Editing a nanobody against an ArsR family regulator

The target is an ArsR family transcriptional regulator from Salinisphaera.

Target sequence: MPPLTYSQRWTEDRRLVILRVLRDAPDYTANSSILRGLLEEIGHRASRDVIAGDVDWLAEQGLVTVADLAVPGLRMITLTQRGDDVAGGATVLSGVARPSPSA

Starting nanobody, numbered sequentially along the chain: DVQLQASGGGSVQAGGSLRLSCVASQNISGFLILGWYRQVPGSQRERVALIYFDRIEYAGSVEGRFTISRDNAKNSIYLQMNNLKPEDSAVYYCRAINLLSYWGQGTQVTVSS

Computed backbone of the complex, before any changes:
Amino acid sequence: MPPLTYSQRWTEDRRLVILRVLRDAPDYTANSSILRGLLEEIGHRASRDVIAGDVDWLAEQGLVTVADLAVPGLRMITLTQRGDDVAGGATVLSGVARPSPSA
Amino acid sequence: DVQLQASGGGSVQAGGSLRLSCVASQNISGFLILGWYRQVPGSQRERVALIYFDRIEYAGSVEGRFTISRDNAKNSIYLQMNNLKPEDSAVYYCRAINLLSYWGQGTQVTVSS
Repeated sequence: MPPLTYSQRWTEDRRLVILRVLRDAPDYTANSSILRGLLEEIGHRASRDVIAGDVDWLAEQGLVTVADLAVPGLRMITLTQRGDDVAGGATVLSGVARPSPSA
Repeated sequence: DVQLQASGGGSVQAGGSLRLSCVASQNISGFLILGWYRQVPGSQRERVALIYFDRIEYAGSVEGRFTISRDNAKNSIYLQMNNLKPEDSAVYYCRAINLLSYWGQGTQVTVSS
């Protein structure tokens, strides 16, 4: 397996952060605007399209579900059981960073 | 509503140390992001240090000199500031973020050369 590039590691970390935000959210759910704001605060500055692509990818893996809201571009994102397992490290999935055991 | 009370600021000479404290009115283990920010008059507040999940991040200008920590039992967040420089003079604000963002009132740090 080829080594991850810096960009690939950054993407995989951003995906893990998305799952961990949802894990701690009420009903495991957050809208995409709030999610983007939290990601930006911790240094994951990415375009709306990049974050939407991450959410779509996570949904394809069965880690989240997505519901469109009436406002264009605003989506409701909910963590699945499989997503919770990946966020906590019980399941390892290529494309998502592993949670740090010490930090 | 969440109240944050920051304290521990003061005047020190360059090279000195201060420890800031921030006490929350609620259990701090329920926040996604805990942090310290600072603001010099006429500038935007800038991030100094954050705790989120099992991670800690610092602004490059303070890394190695400042240490953020928390004590969940005391609902408190701390910033240990060592080897202070005049450039560190600012009002320091603690912040707690879940789906909403809460700010403390700030505490003044003044570092003289």

All structures and binding outcomes here are computed predictions, untested by experiment.

The first candidate, Y52G, is a far weaker predicted binder than its parent, the starting nanobody. Tyr52, in the binder's CDR2, rests against the target's Ile42. With glycine there, no reliable binding pose emerges, which suggests that the ring is an important support.

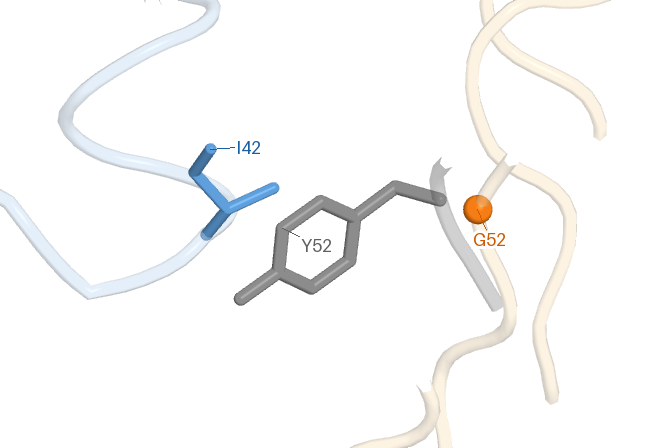
Y52G laid onto the parent's pose near target Ile42, with the old side chain gray, the new residue orange and the target blue. The close-ups each come from a single predicted structure, whose polar contacts are dashed; the description keeps to bonds found in a majority of the models.

Applied to the parent, L32F/Y52F is predicted to favor binding. In CDR1, Leu32 meets only the target's Asp24, whereas Phe32 also reaches Val21, Ala25 and Leu38. Phe52 keeps the contact with target Ile42 without a hydroxyl. Elsewhere, binder Ile97 gains target Leu38, binder Phe53 loses target Val17, and binder Arg55 comes close to the like-charged target Arg20. Broader hydrophobic packing may explain the gain, though neither edit is tested alone. This candidate becomes the parent.

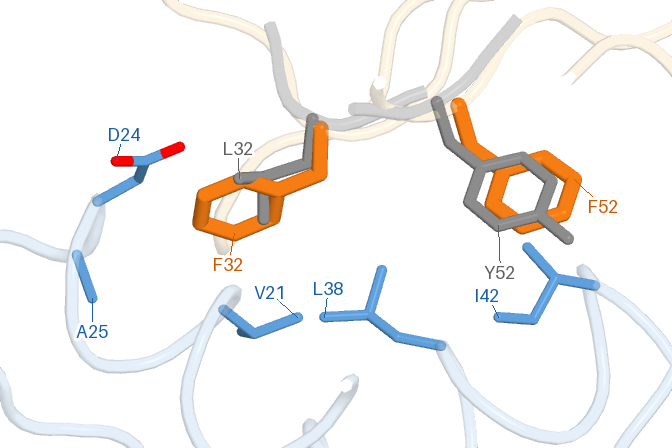
L32F/Y52F with target Val21, Asp24, Ala25, Leu38 and Ile42.

Predicted affinity after I97Y stands far below that of the parent. Ile97, in CDR3, lies against the target's Leu38 and Glu41, and tyrosine keeps only Leu38. The larger ring probably fits this stretch of helix poorly.

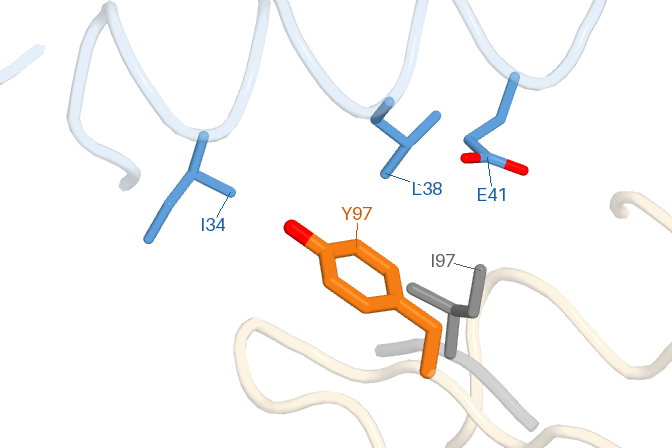
I97Y with target Ile34, Leu38 and Glu41.

Relative to the parent, F32V makes the nanobody a poorer predicted binder. Phe32 spans the target's Val21, Asp24, Ala25 and Leu38, while valine only grazes Val21. Hydrophobicity without reach seems insufficient here.

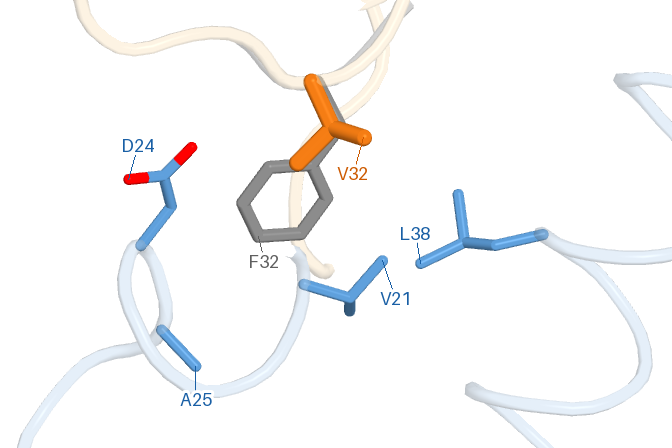
F32V with target Val21, Asp24, Ala25 and Leu38.

The R55I candidate, set against the parent, is a weaker binder in the model. Arg55, in CDR2, forms a salt bridge with the target's Asp13, despite sitting near its Arg20. Isoleucine loses the bridge and merely brushes Arg20, so the attraction apparently outweighs the repulsion.

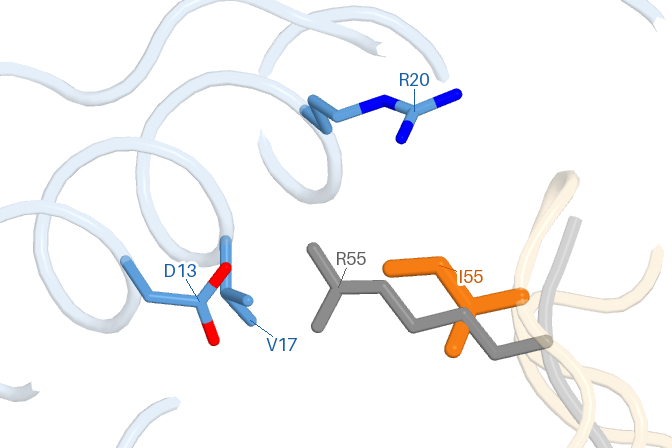
R55I with target Asp13, Val17 and Arg20.

Introduced into the parent, E57Y/I97E is predicted to disfavor binding. In CDR2, Tyr57 settles against the target's Ile42, which Glu57 hardly reaches. Glu97 keeps target Leu38 but loses target Glu41, and the binder's Ile33 trades target Ile42 for Leu38. Repulsion between the new glutamate and Glu41 is a plausible cause, but the two edits cannot be separated.

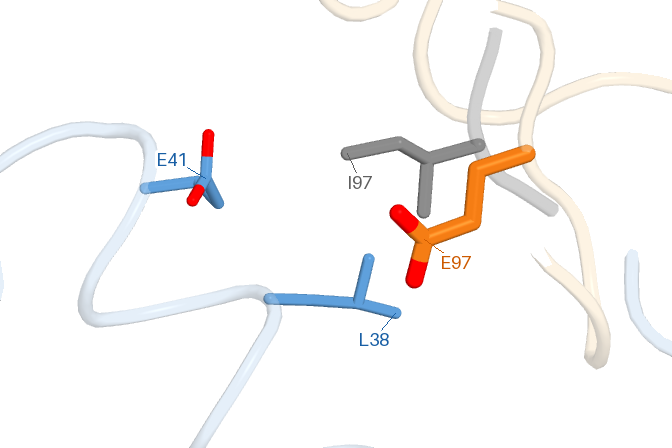
I97E with target Leu38 and Glu41.

Computed affinity after D54N falls below the parent's. Asp54, in CDR2, makes a salt bridge to the target's Arg20 and a hydrogen bond to its Ser100. Asparagine offers just a hydrogen bond to Arg20. Because the two side chains are nearly the same size, the loss points to the missing charge.

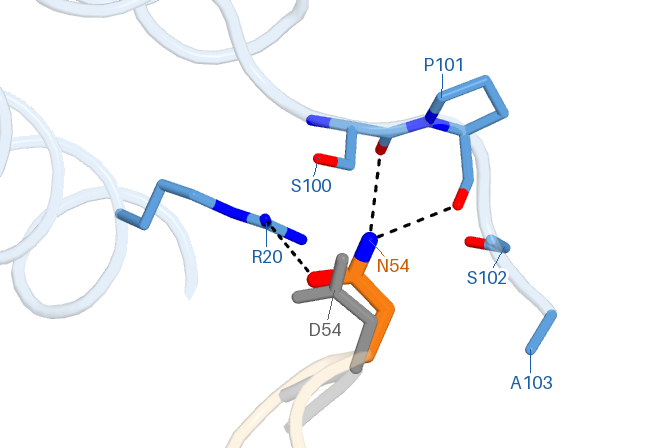
D54N with target Arg20 and Ser100 through Ala103.

F32Y makes the nanobody a poorer predicted binder than the parent. Tyr32 holds the target's Asp24 and Leu38 but gives up Val21 and Ala25, and the binder's Ile97 loses target Leu38. The added hydroxyl may keep the ring from seating on this largely nonpolar patch.

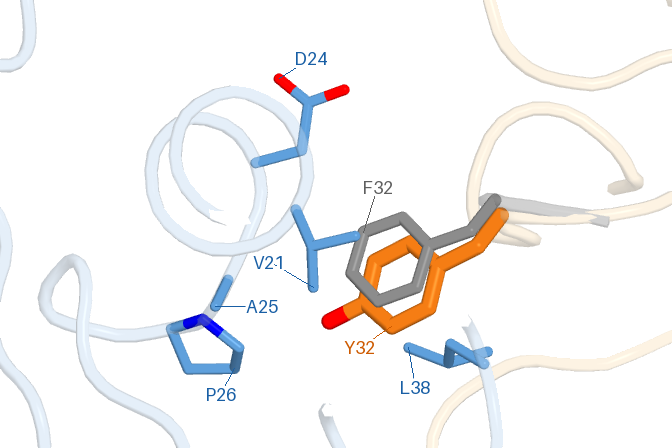
F32Y with target Val21, Asp24, Ala25, Pro26 and Leu38.

Set against the parent, the F32R/I33Y candidate is expected to bind far more weakly. In the parent's CDR1, Phe32 covers the patch around target Val21 and Leu38, and Ile33 leans on target Glu41 and Ile42. The candidate cannot be placed with confidence, so no contacts show whether the new charge, the added bulk or both are responsible.

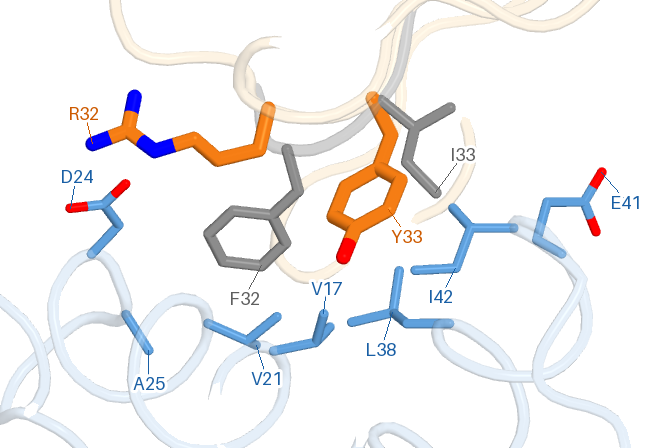
F32R/I33Y laid onto the parent's pose, with target residues including Val21, Leu38, Glu41 and Ile42.

Applied to the parent, D54S disfavors modelled binding. Serine loses the salt bridge to target Arg20 and the hydrogen bond to target Ser100, leaving glancing contacts with these and with the target's Ser102 and Ala103. As with asparagine, a neutral polar group seems a poor substitute for a carboxylate.

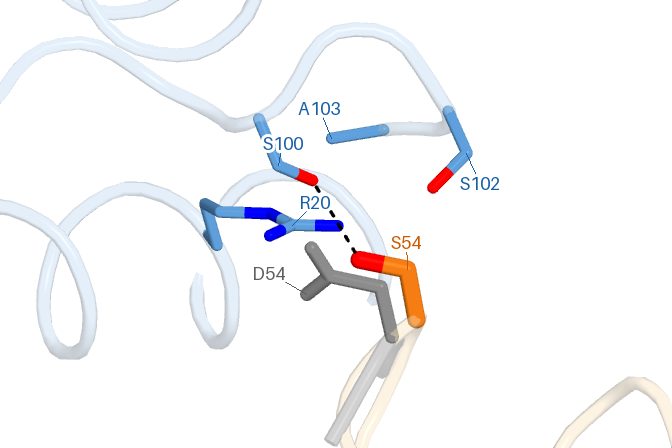
D54S with target Arg20, Ser100, Ser102 and Ala103.

Predicted affinity after F52G lies far below that of the parent. Removing the ring that meets target Ile42 again leaves no dependable pose. Glycine both removes packing surface and loosens the backbone, and either could matter.

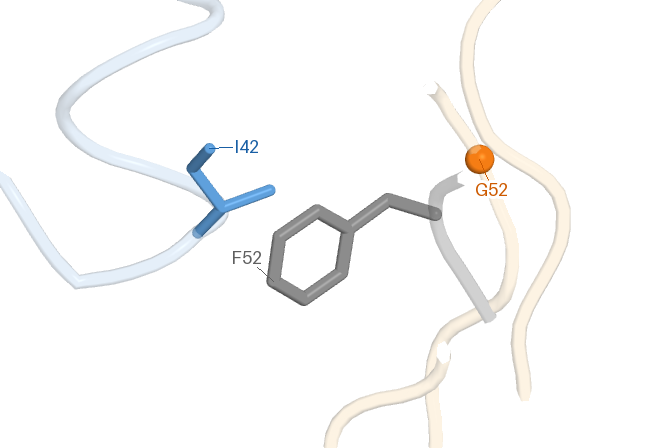
F52G with target Ile42.

Relative to the parent, F32Y/D54Y yields a far poorer predicted binder. The edits alter the ring beside target Val21 and remove the charge paired with target Arg20. No trustworthy pose results, so the new contacts are unknown, but the outcome fits the earlier costs of Tyr32 and of neutral residues at binder position 54.

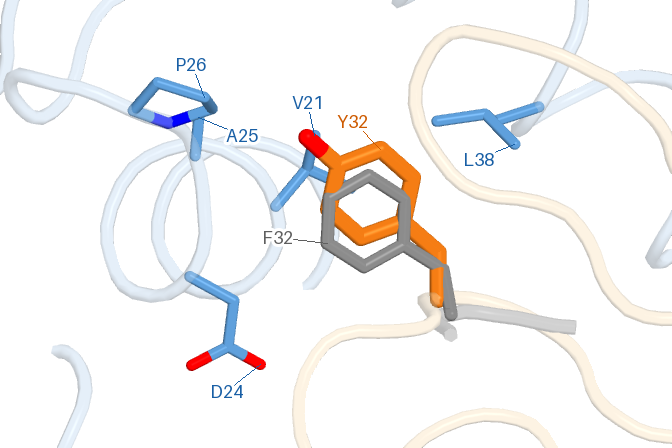
F32Y with target Val21, Asp24, Ala25, Pro26 and Leu38.

The D54E candidate is a stronger predicted binder than the parent. Glu54 keeps the salt bridge to target Arg20 and exchanges the hydrogen bond to target Ser100 for packing against target Ala103, while the binder's Phe53 loses target Val21. The extra methylene may let the charge meet Arg20 more comfortably. This candidate becomes the parent.

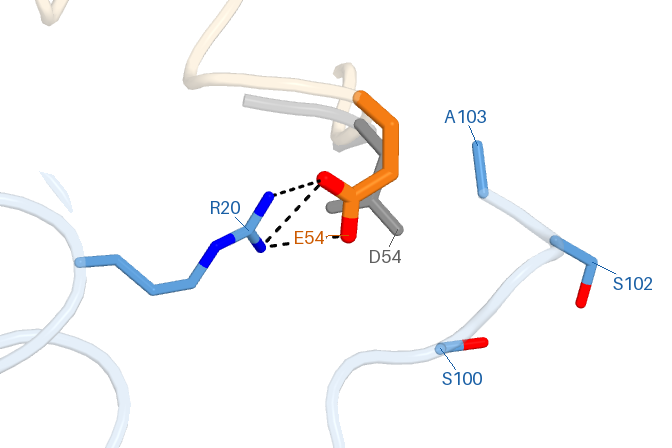
D54E with target Arg20, Ser100, Ser102 and Ala103.

Applied to this parent, F32L/F53H strongly disfavors predicted binding. Leu32 keeps the target's Val21, Asp24 and Leu38 but misses Ala25. In CDR2, Phe53 lies against target Arg20 and Asp24, whereas His53 stays on Arg20 and hydrogen-bonds to Asp24. The binder's Phe52 also loses target Val21. Reduced nonpolar packing may outweigh the new bond, though each edit's share is unclear.

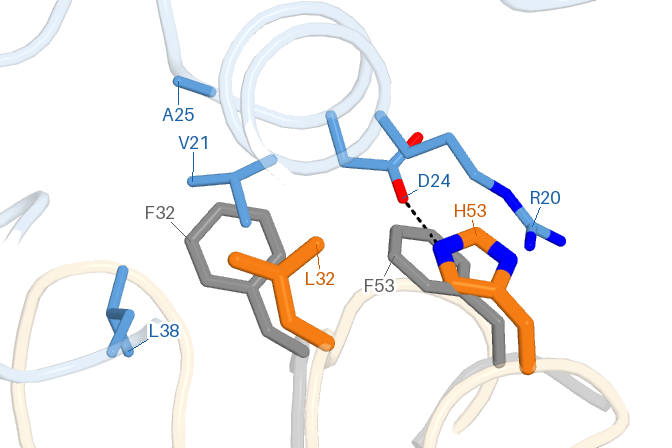
F32L/F53H with target Arg20, Val21, Asp24, Ala25 and Leu38.

Expected affinity after R55Q stands below the parent's. Glutamine loses the salt bridge to target Asp13 and finds no lasting partner. A polar and a nonpolar replacement have now both fallen short, suggesting that the positive charge matters.

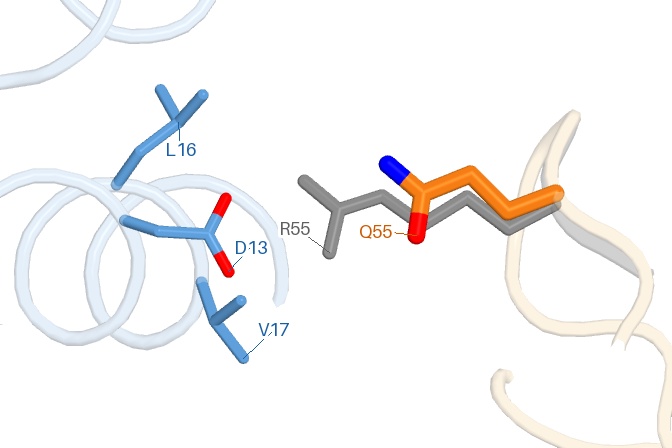
R55Q with target Asp13, Leu16 and Val17.

Relative to the parent, E57Q makes the nanobody a better predicted binder. Where Glu57 only skims the target's Ile42, Gln57 packs against it and hydrogen-bonds to its backbone. An amide can donate a hydrogen bond to a backbone carbonyl and a carboxylate cannot, which likely explains the gain. This candidate becomes the parent.

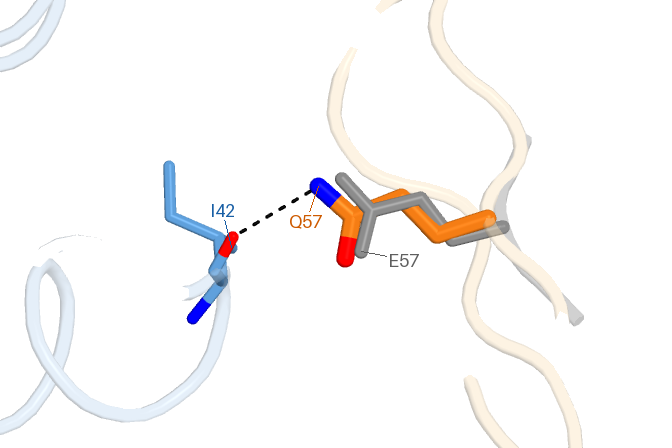
E57Q with target Ile42.

The F53H candidate, set against this parent, is a far weaker binder in the model. Here Phe53 rests on the target's Arg20 and Val21. Histidine keeps Arg20 and gains a hydrogen bond to target Asp24, but loses Val21. With the edit isolated, the polar bond appears unable to replace the phenyl ring's packing.

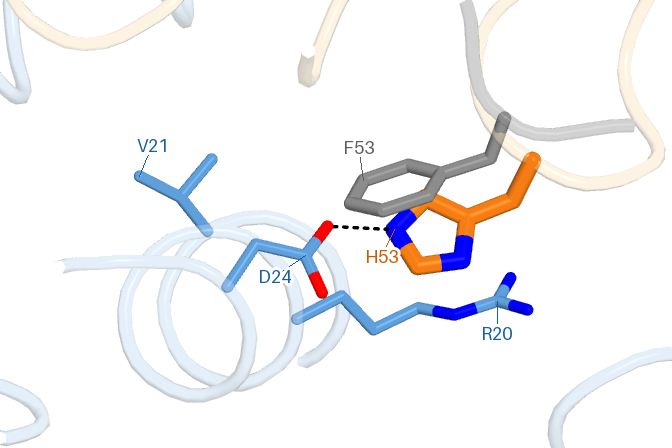
F53H with target Arg20, Val21 and Asp24.

The best design overall carries L32F/Y52F/D54E/E57Q. It is predicted to bind far better than the starting nanobody, with moderate confidence in the modelled interface.

Final sequence: DVQLQASGGGSVQAGGSLRLSCVASQNISGFFILGWYRQVPGSQRERVALIFFERIQYAGSVEGRFTISRDNAKNSIYLQMNNLKPEDSAVYYCRAINLLSYWGQGTQVTVSS

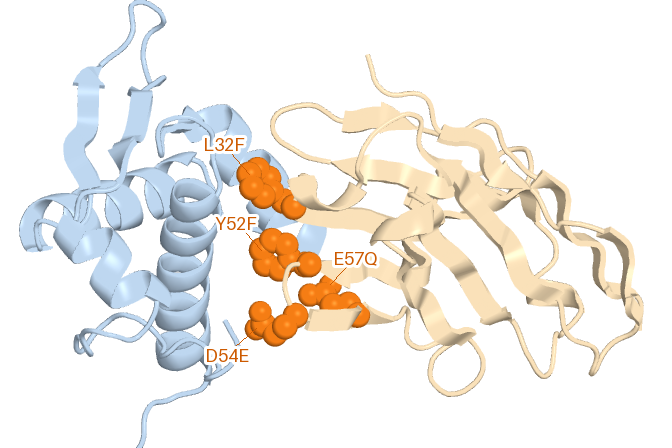
The final complex, with the target pale blue, the binder pale orange and the side chains of L32F/Y52F/D54E/E57Q as orange spheres.

The predictions favor a binder that covers the target's helical Val17, Val21, Leu38 and Ile42 with well-fitted nonpolar side chains. Binder position 32 prefers phenylalanine to valine or tyrosine, position 52 accepts an aromatic ring but not glycine, position 53 prefers phenylalanine to histidine, and position 97 prefers isoleucine to tyrosine and possibly to glutamate.

Around that core, they favor matched polar groups on the binder: an acid at 54, preferably glutamate, for target Arg20, arginine at 55 for target Asp13, and glutamine at 57 for the backbone of target Ile42. The binder's Ile33, Tyr37, Arg47, Leu50 and Arg95 surround target Glu41, and its Leu99 meets target Pro26 and Ile34, but none is tested alone. The edits to avoid are those that shrink the aromatic contacts, make them more polar, or remove the charge at binder position 54 or 55.